Interviewer: What is the target?

Designer: Ribonuclease P protein subunit p14, part of a tRNA-processing enzyme. The site spans helices, strands and loops.

Interviewer: The target sequence is: MPAPATSYERIVYKNPSEYHYMKVHLEFQDGGVGLTAAQFKQLLISALKDLFGEVDAALPLDVLTYEEKTLSAILRICSSGLVKLWSSLTLLGSYKGKNCAFRVIQVSPFLLALSGNSRELVLN

The starting nanobody is: DVQLVESGGGLVQAGGSLRLSCAASGFTFSEALMYWGRQAPGKGREWVSGILIEYGLMAYASSVKGRFTISRDNAKNTLYLQMNNLKPEDTALYYCVKIPLGPSGYYRRRGRRLYWGQGTQVTVSS

The two are predicted to dock like this:
């Protein structure tokens, strides 16, 4: 008799997280490229628009932390937008003619699962 | 080797339904980020619906939300797209895509290699 997988699924469906958090790093092939926090957020928005067009790219997106020296950030997105955001970041290949890529380091519905980022932010 | 094989397309009258399948192999399906795309004649590619399989998180283009449902069967390594209330503007070649995750190859456009199926044709007559 199979154990009812439905109890695990019902628990997950009853209490879906409102947000997901992504720890990301932007890497350039040649290095030496700096972005301000405003430029970093504009790059994220542009990546969404490139993939989905203006209407479907209109997602609430927050950059909770940004470290300019490492081009690292913690992003907050509503959970319904996570698939779109992740797809856009993975598919981005250039910025101002320079080859680059986002590296999605960690994804979690819980900010505390990314707690090492608070220490990195403070120390960096 | 990543392989994606779409099936389930065909000719259907407006208002009808089809269910597309994408049989996947060559990667850990349960952890993948995948989506359905489509391309109509003379138009660019359009993202239709995606799923982060591990979390069961789904998203839809506004043009199909409420009519299309993405789903998966991890035991069969198969991605599905249930298409209801089909319209002539849904006519397109439909294909599934696996988005590569992780750092491998990410400094090059080819290094962000999309894995595509050959696609399955959906034609909706009015």
């Amino acid at each position: 008799m199979p154990a009812p997988a439905t109890s695990y699924e019902r628990i997950v469906y009853k209490n879906p997280s409102e947000y997901h958090y992504m720890k990301v790093h932007l890497e350039f092939q040649d290095g030496g490229v700096g972005l301000t926090a405003a430029q970093f957020k504009q790059l994220l928005i542009s990546a969404l628009k490139d993939l989905f067009g203006e209407v479907d790219a209109a997602l609430p997106l927050d950059v909770l932390t940004y470290e300019e020296k490492t081009l690292s950030a913690i992003l907050r997105i509503c959970s319904s937008g996570l698939v779109k955001l992740w797809s856009s970041l993975t598919l981005l290949g250039s910025y101002k003619g320079k080859n680059c890529a986002f590296r999605v380091i960690q994804v979690s519905p819980f900010l505390l699962a990314l707690s090492g980022n608070s220490r990195e932010l403070v120390l960096n | 080797d990543v392989q994606l094989v779409e099936s389930g397309g065909g000719l259907v009258q407006a208002g009808g339904s089809l269910r597309l399948s994408c049989a996947a192999s060559g990667f850990t399906f349960s952890e993948a980020l995948m989506y359905w795309g489509r391309q109509a004649p003379g138009k660019g590619r359009e993202w239709v619906s995606g799923i982060l399989i591990e979390y069961g998180l789904m998203a839809y283009a506004s043009s199909v939300k409420g009519r299309f449902t993405i789903s998966r069967d991890n035991a069969k390594n198969t991605l599905y797209l249930q298409m209801n209330n089909l319209k002539p503007e849904d006519t397109a070649l439909y294909y599934c895509v696996k988005i590569p995750l992780g750092p491998s190859g990410y400094y090059r456009r080819r290094g962000r290699r999309l894995y595509w199926g050959q696609g399955t044709q959906v034609t909706v007559s009015s």

Where do they meet?

Designer: In sequential numbering, not an antibody scheme, the binder's Leu33, Leu52 and Leu101 surround target Trp86. Framework Trp47 meets target Phe52 and Lys84, while CDR3 reaches target Glu27, Leu91 and Arg103. All structures and binding effects here are predictions, not experimental findings. Each variant is compared with the reference, the best design so far.

Interviewer: What do the binder substitutions p.Gly50Ala in CDR2 and p.Tyr107Val in CDR3 do?

Designer: The variant ranks far lower, with no reliable pose. Gly50 originally grazes target Val83, while Tyr107 hydrogen-bonds to target Glu27 and rests against Gln29. Valine cannot make that bond, and alanine may crowd the helix, but their effects are not separated.

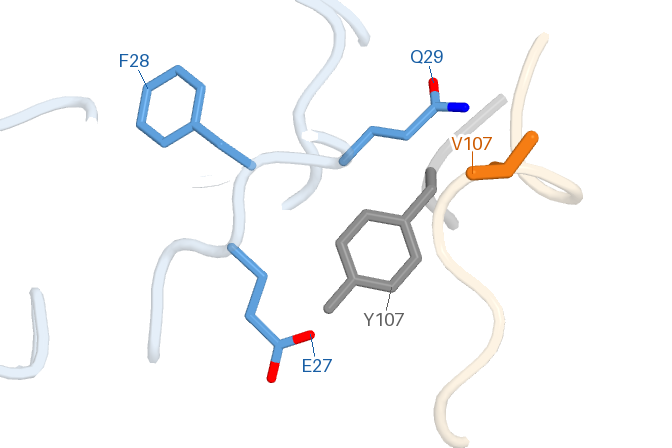
Substitution p.Tyr107Val beside target Glu27, Phe28 and Gln29, with the old side chain gray, the new orange and the target blue. The close-ups each come from a single predicted structure, whose polar contacts are dashed; only those that persist from model to model count as bonds in the text.

Interviewer: And p.Leu101Ile with p.Leu114Ile, in CDR3?

Designer: The ranking is essentially unchanged, so the reference stays. The isoleucines keep the leucines' respective target partners, Trp86 and Leu91. The pose shifts, and new hydrophobic contacts may offset the hydrogen bonds that binder Arg112 loses.

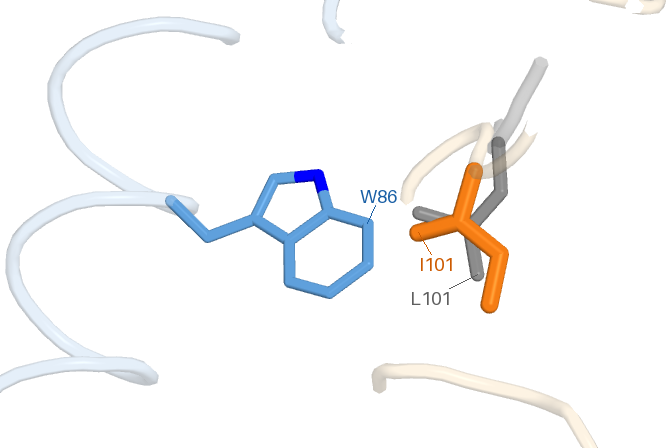
Substitution p.Leu101Ile beside target Trp86, with the old binder overlaid on the new pose.

Interviewer: What about p.Arg108Gly in CDR3?

Designer: It is predicted to strengthen binding and is carried forward. Neither residue holds a steady target contact, although binder Trp47 gains one with target Leu51. Glycine may free the loop to settle differently, but local contacts do not explain the gain.

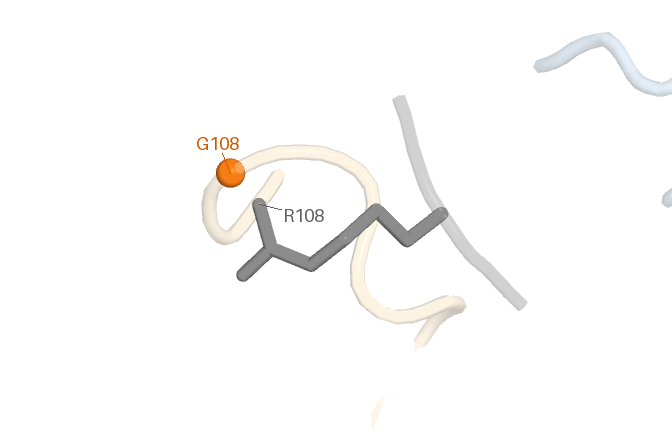
Substitution p.Arg108Gly, with the old binder overlaid and no target residue near enough to draw.

Interviewer: How about p.Leu52Val in CDR2, with p.Ile99Arg and p.Leu101Trp in CDR3?

Designer: The modelled interaction gets much weaker, and no dependable pose emerges. The original side chains cover target Leu82, Trp86, Ser87 and Thr90. Shortening one, charging another and enlarging the third could each spoil the fit against this helix.

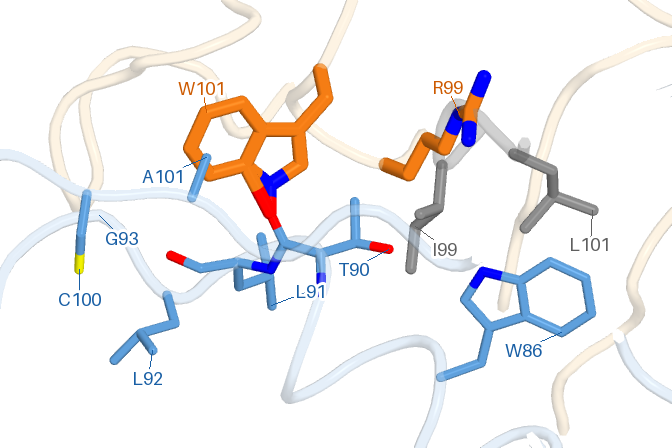
Substitutions p.Ile99Arg and p.Leu101Trp near target Trp86, Thr90 and Leu91.

Interviewer: What comes of p.Pro100Ile, p.Gly102Asn and p.Tyr106Thr in CDR3?

Designer: They are predicted to boost binding greatly, and all three join the reference. Where glycine only brushes target Val104, Asn102 lies against it and hydrogen-bonds to its backbone. Positions 100 and 106 loosen their contacts with target Thr90 and Arg103, respectively, while binder Tyr55 gains target Trp86. An amide suits an exposed strand backbone, but the credit belongs to the group.

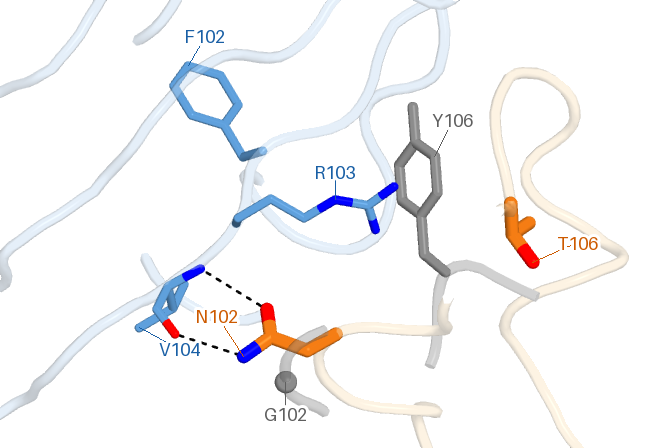
Substitutions p.Gly102Asn and p.Tyr106Thr beside target Phe102, Arg103 and Val104, with the old binder overlaid.

Interviewer: And p.Met58Thr in CDR2?

Designer: This variant ranks lower. Both residues merely skim target Ser80 and Val83, but binder Tyr55 loses target Trp86, and binder Leu57 loses target Leu82. Threonine's branching may disturb the way CDR2 presents those neighbours.

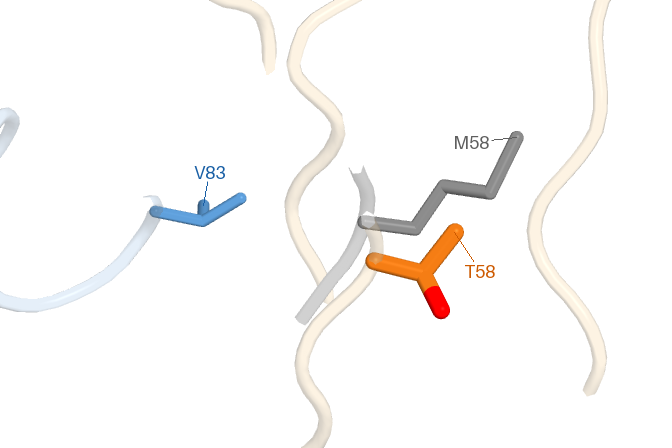
Substitution p.Met58Thr beside target Val83.

Interviewer: What does p.Gly105Pro do in CDR3?

Designer: Predicted binding stays about level, so glycine remains. Glycine hardly reaches target Arg103, whereas proline nestles against target Glu27, Phe28, Gln29, Cys100 and Ala101. Meanwhile, binder Leu52 and Tyr55 lose helix contacts, which may cancel the benefit.

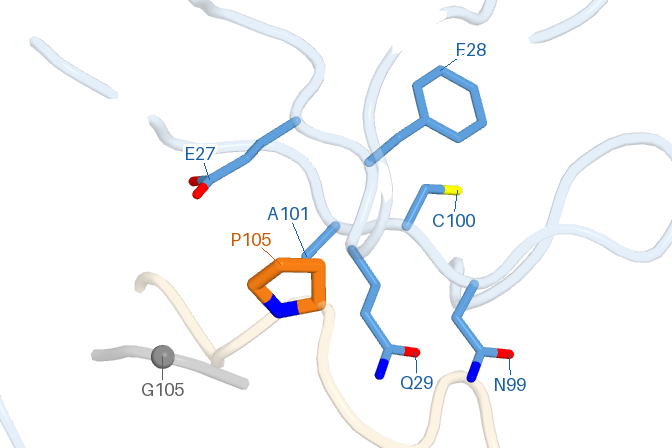
Substitution p.Gly105Pro near target Glu27, Gln29 and Ala101, with the old binder overlaid.

Interviewer: And p.Ala59Arg in CDR2?

Designer: It is predicted to weaken binding sharply, leaving no trustworthy pose. Alanine fits against target Val83 and Lys84. Arginine probably lacks room there, and would bring a positive charge close to the lysine.

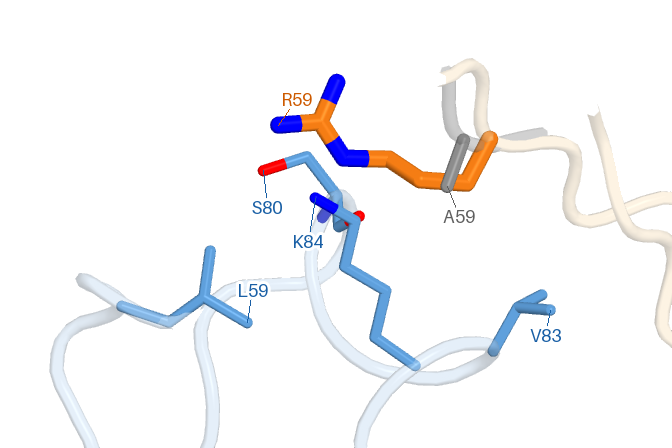
Substitution p.Ala59Arg near target Ser80, Val83 and Lys84.

Interviewer: What about p.Gly50Ala alone?

Designer: The modelled interaction gets weaker. Like glycine, alanine only grazes target Val83. Hydrogen bonds appear elsewhere, but binder Ala59 loses that valine, and binder Gly108 loses its backbone bond to target Gly93. Even a methyl group may nudge the surfaces out of register.

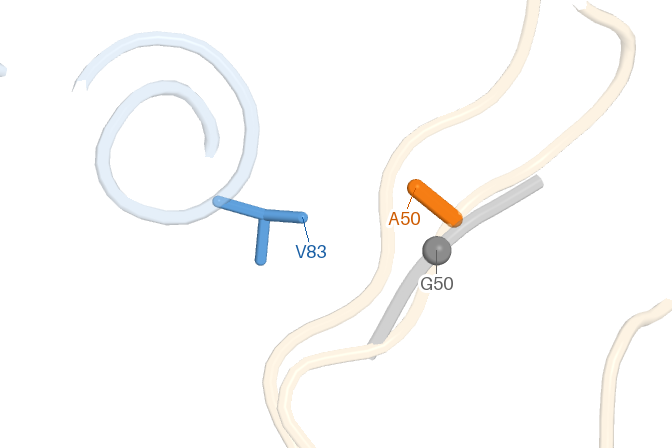
Substitution p.Gly50Ala beside target Val83.

Interviewer: How do p.Tyr55Leu in CDR2 and p.Thr106Val and p.Leu114Ala in CDR3 fare together?

Designer: The variant ranks about the same and is not kept. Leucine gives up tyrosine's close fit with target His20, Trp86 and Val107, and alanine scarcely reaches target Leu91. A new bond from the binder's Val106 backbone to target Arg103 may compensate.

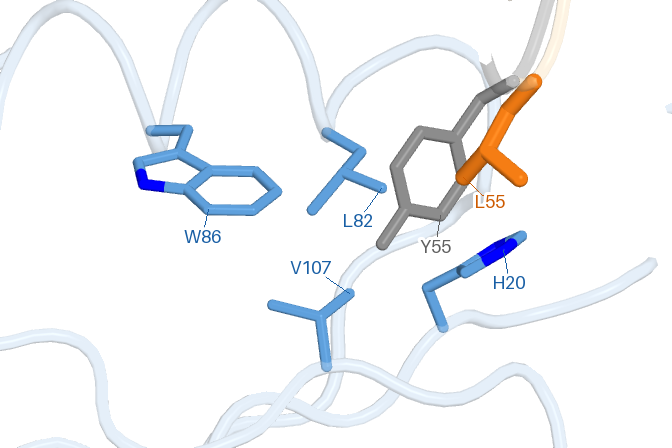
Substitution p.Tyr55Leu near target His20, Leu82, Trp86 and Val107.

Interviewer: And p.Gly50His in CDR2?

Designer: It ranks far lower. Histidine adds contacts with target Phe52 and Val83 and a hydrogen bond to Ser87, yet binder Ala59 and Asn102 lose packing. Together with the alanine result, this suggests that position 50 has little room for any side chain.

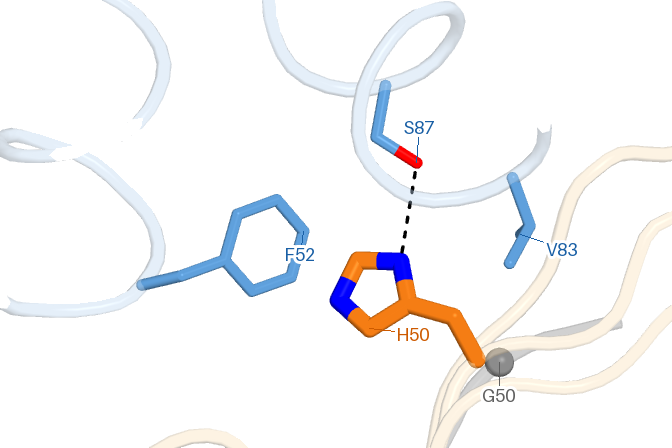
Substitution p.Gly50His near target Phe52, Val83 and Ser87.

Interviewer: What about p.Tyr35Trp in CDR1?

Designer: The modelled interaction gets stronger, making this the reference. Tyrosine has no lasting target contact, whereas tryptophan reaches target Leu51, Ser87 and Leu91 and hydrogen-bonds to the serine. Its larger ring apparently fills a hydrophobic space while satisfying a polar group.

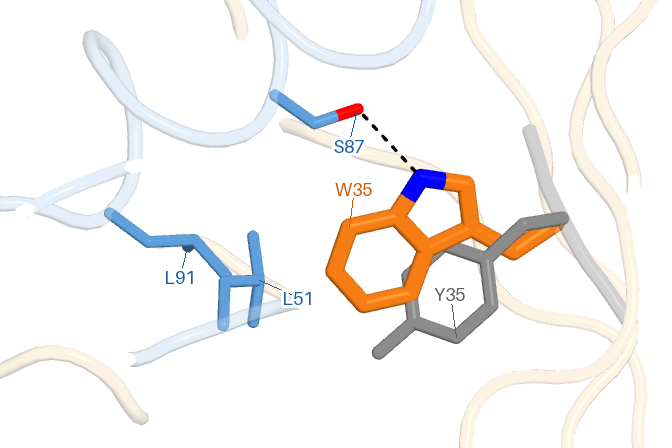
Substitution p.Tyr35Trp near target Leu51, Ser87 and Leu91.

Interviewer: And p.Pro103Asp with p.Arg113Met, in CDR3?

Designer: The pair is predicted to diminish binding greatly. In the reference, Pro103's backbone bonds to target Arg103, while Arg113 bonds to the backbone of target Thr90 and leans on Leu91. These contacts disappear and the pose shifts. Losing proline's rigidity or arginine's hydrogen-bond donors could be responsible.

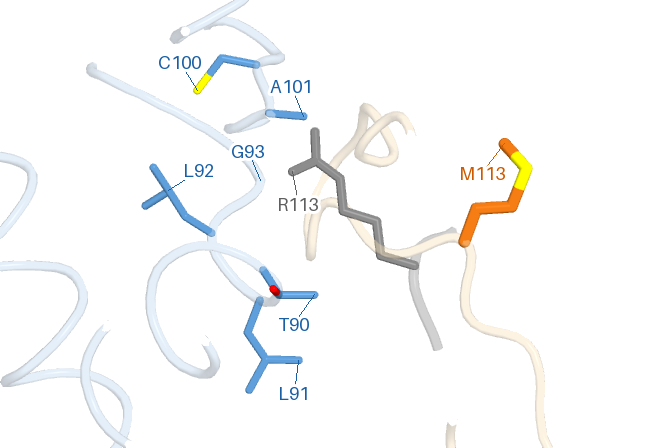
Substitution p.Arg113Met near target Thr90, Leu91 and Leu92.

Interviewer: What happens with p.Leu33His, p.Leu57Ser and p.Leu101Met, one in each CDR?

Designer: The variant ranks much lower. His33 retains target Trp86 and Ser87, but Ser57 gives up leucine's packing against target His20, Ser79 and Leu82, and Met101 trades target Trp86 for Thr90. Binder Asn102 also loses target Val104. Thinner hydrophobic cover is a plausible cause, though no substitution is isolated.

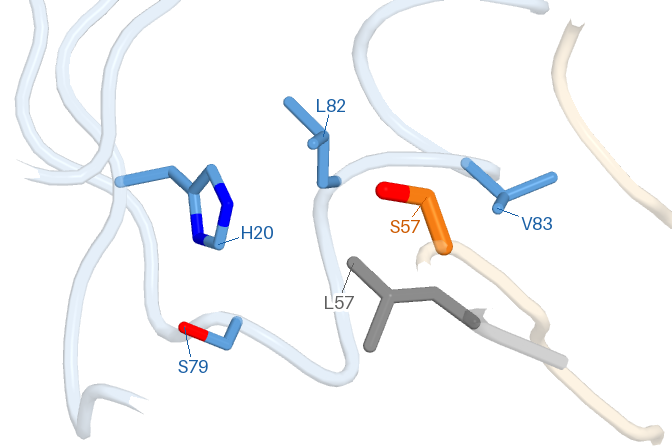
Substitution p.Leu57Ser near target His20, Ser79, Leu82 and Val83.

Interviewer: How about p.Ile99Leu with p.Gly105Pro, in CDR3?

Designer: They are predicted to strengthen binding, and both enter the reference. Isoleucine contacts target Thr90, and leucine adds Ser87 and Leu91, perhaps because it branches farther from the backbone. Proline again meets target Glu27, Gln29, Cys100 and Ala101, although binder Tyr107 loses its bond to that glutamate. Proline alone is neutral on an earlier reference, but the changed background prevents crediting leucine alone.

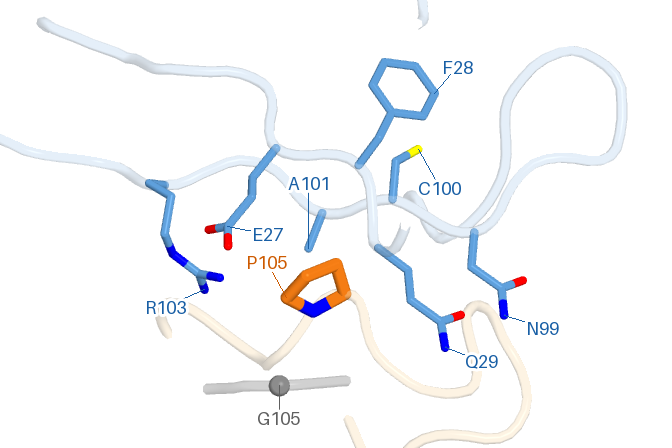
Substitution p.Gly105Pro near target Glu27, Gln29, Cys100 and Ala101, with the old binder overlaid.

Interviewer: And p.Leu57Tyr in CDR2, with p.Ile100Arg and p.Ser104Tyr in CDR3?

Designer: They are predicted to diminish binding. Tyr57 adds target His20, Tyr104 gains packing against target Glu27 and Arg103, and position 100 still only brushes target Thr90. However, binder Asn102 and Pro103 lose their backbone bonds to target Arg103, so the added bulk may displace the loop.

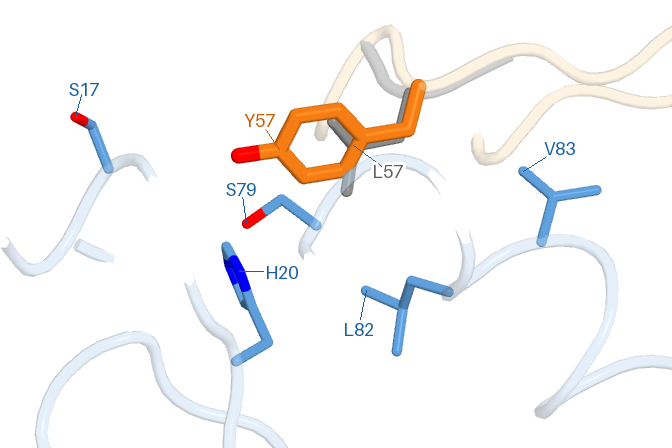
Substitution p.Leu57Tyr near target His20, Ser79 and Leu82.

Interviewer: Which design ranks highest overall?

Designer: The one carrying p.Tyr35Trp, p.Ile99Leu, p.Pro100Ile, p.Gly102Asn, p.Gly105Pro, p.Tyr106Thr and p.Arg108Gly. It ranks far higher than the start, with a confidently predicted interface.

Its sequence is: DVQLVESGGGLVQAGGSLRLSCAASGFTFSEALMWWGRQAPGKGREWVSGILIEYGLMAYASSVKGRFTISRDNAKNTLYLQMNNLKPEDTALYYCVKLILNPSPTYGRRGRRLYWGQGTQVTVSS

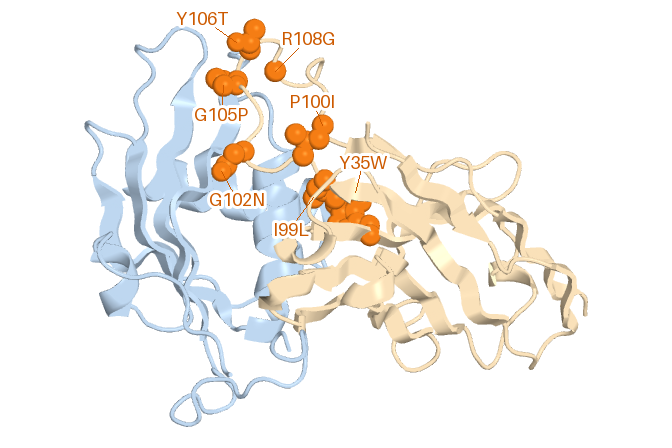
The whole final complex, with the target pale blue, the binder pale orange and side chains that differ from the start as orange spheres.

Interviewer: What does this target want from a binder?

Designer: The predictions favor hydrophobic cover over the target helix from Leu82 to Leu91, supplied by binder leucines 33, 52, 57, 99 and 101 with Trp35 and Trp47. Along the target strands they favor an amide at binder position 102 and backbone bonds to target Arg103, with binder Pro105 packed alongside. Binder Ser62 adds hydrogen bonds to target Asp56, and binder Arg113 to the backbone of target Thr90 and Leu92.

They also favor keeping the binder's Gly50 and Ala59 small, methionine over threonine at 58, and glycine over arginine at 108. They argue against combinations that put polar or charged residues into the hydrophobic cover, or that gain side-chain contacts at the cost of CDR3's bonds to the target strand.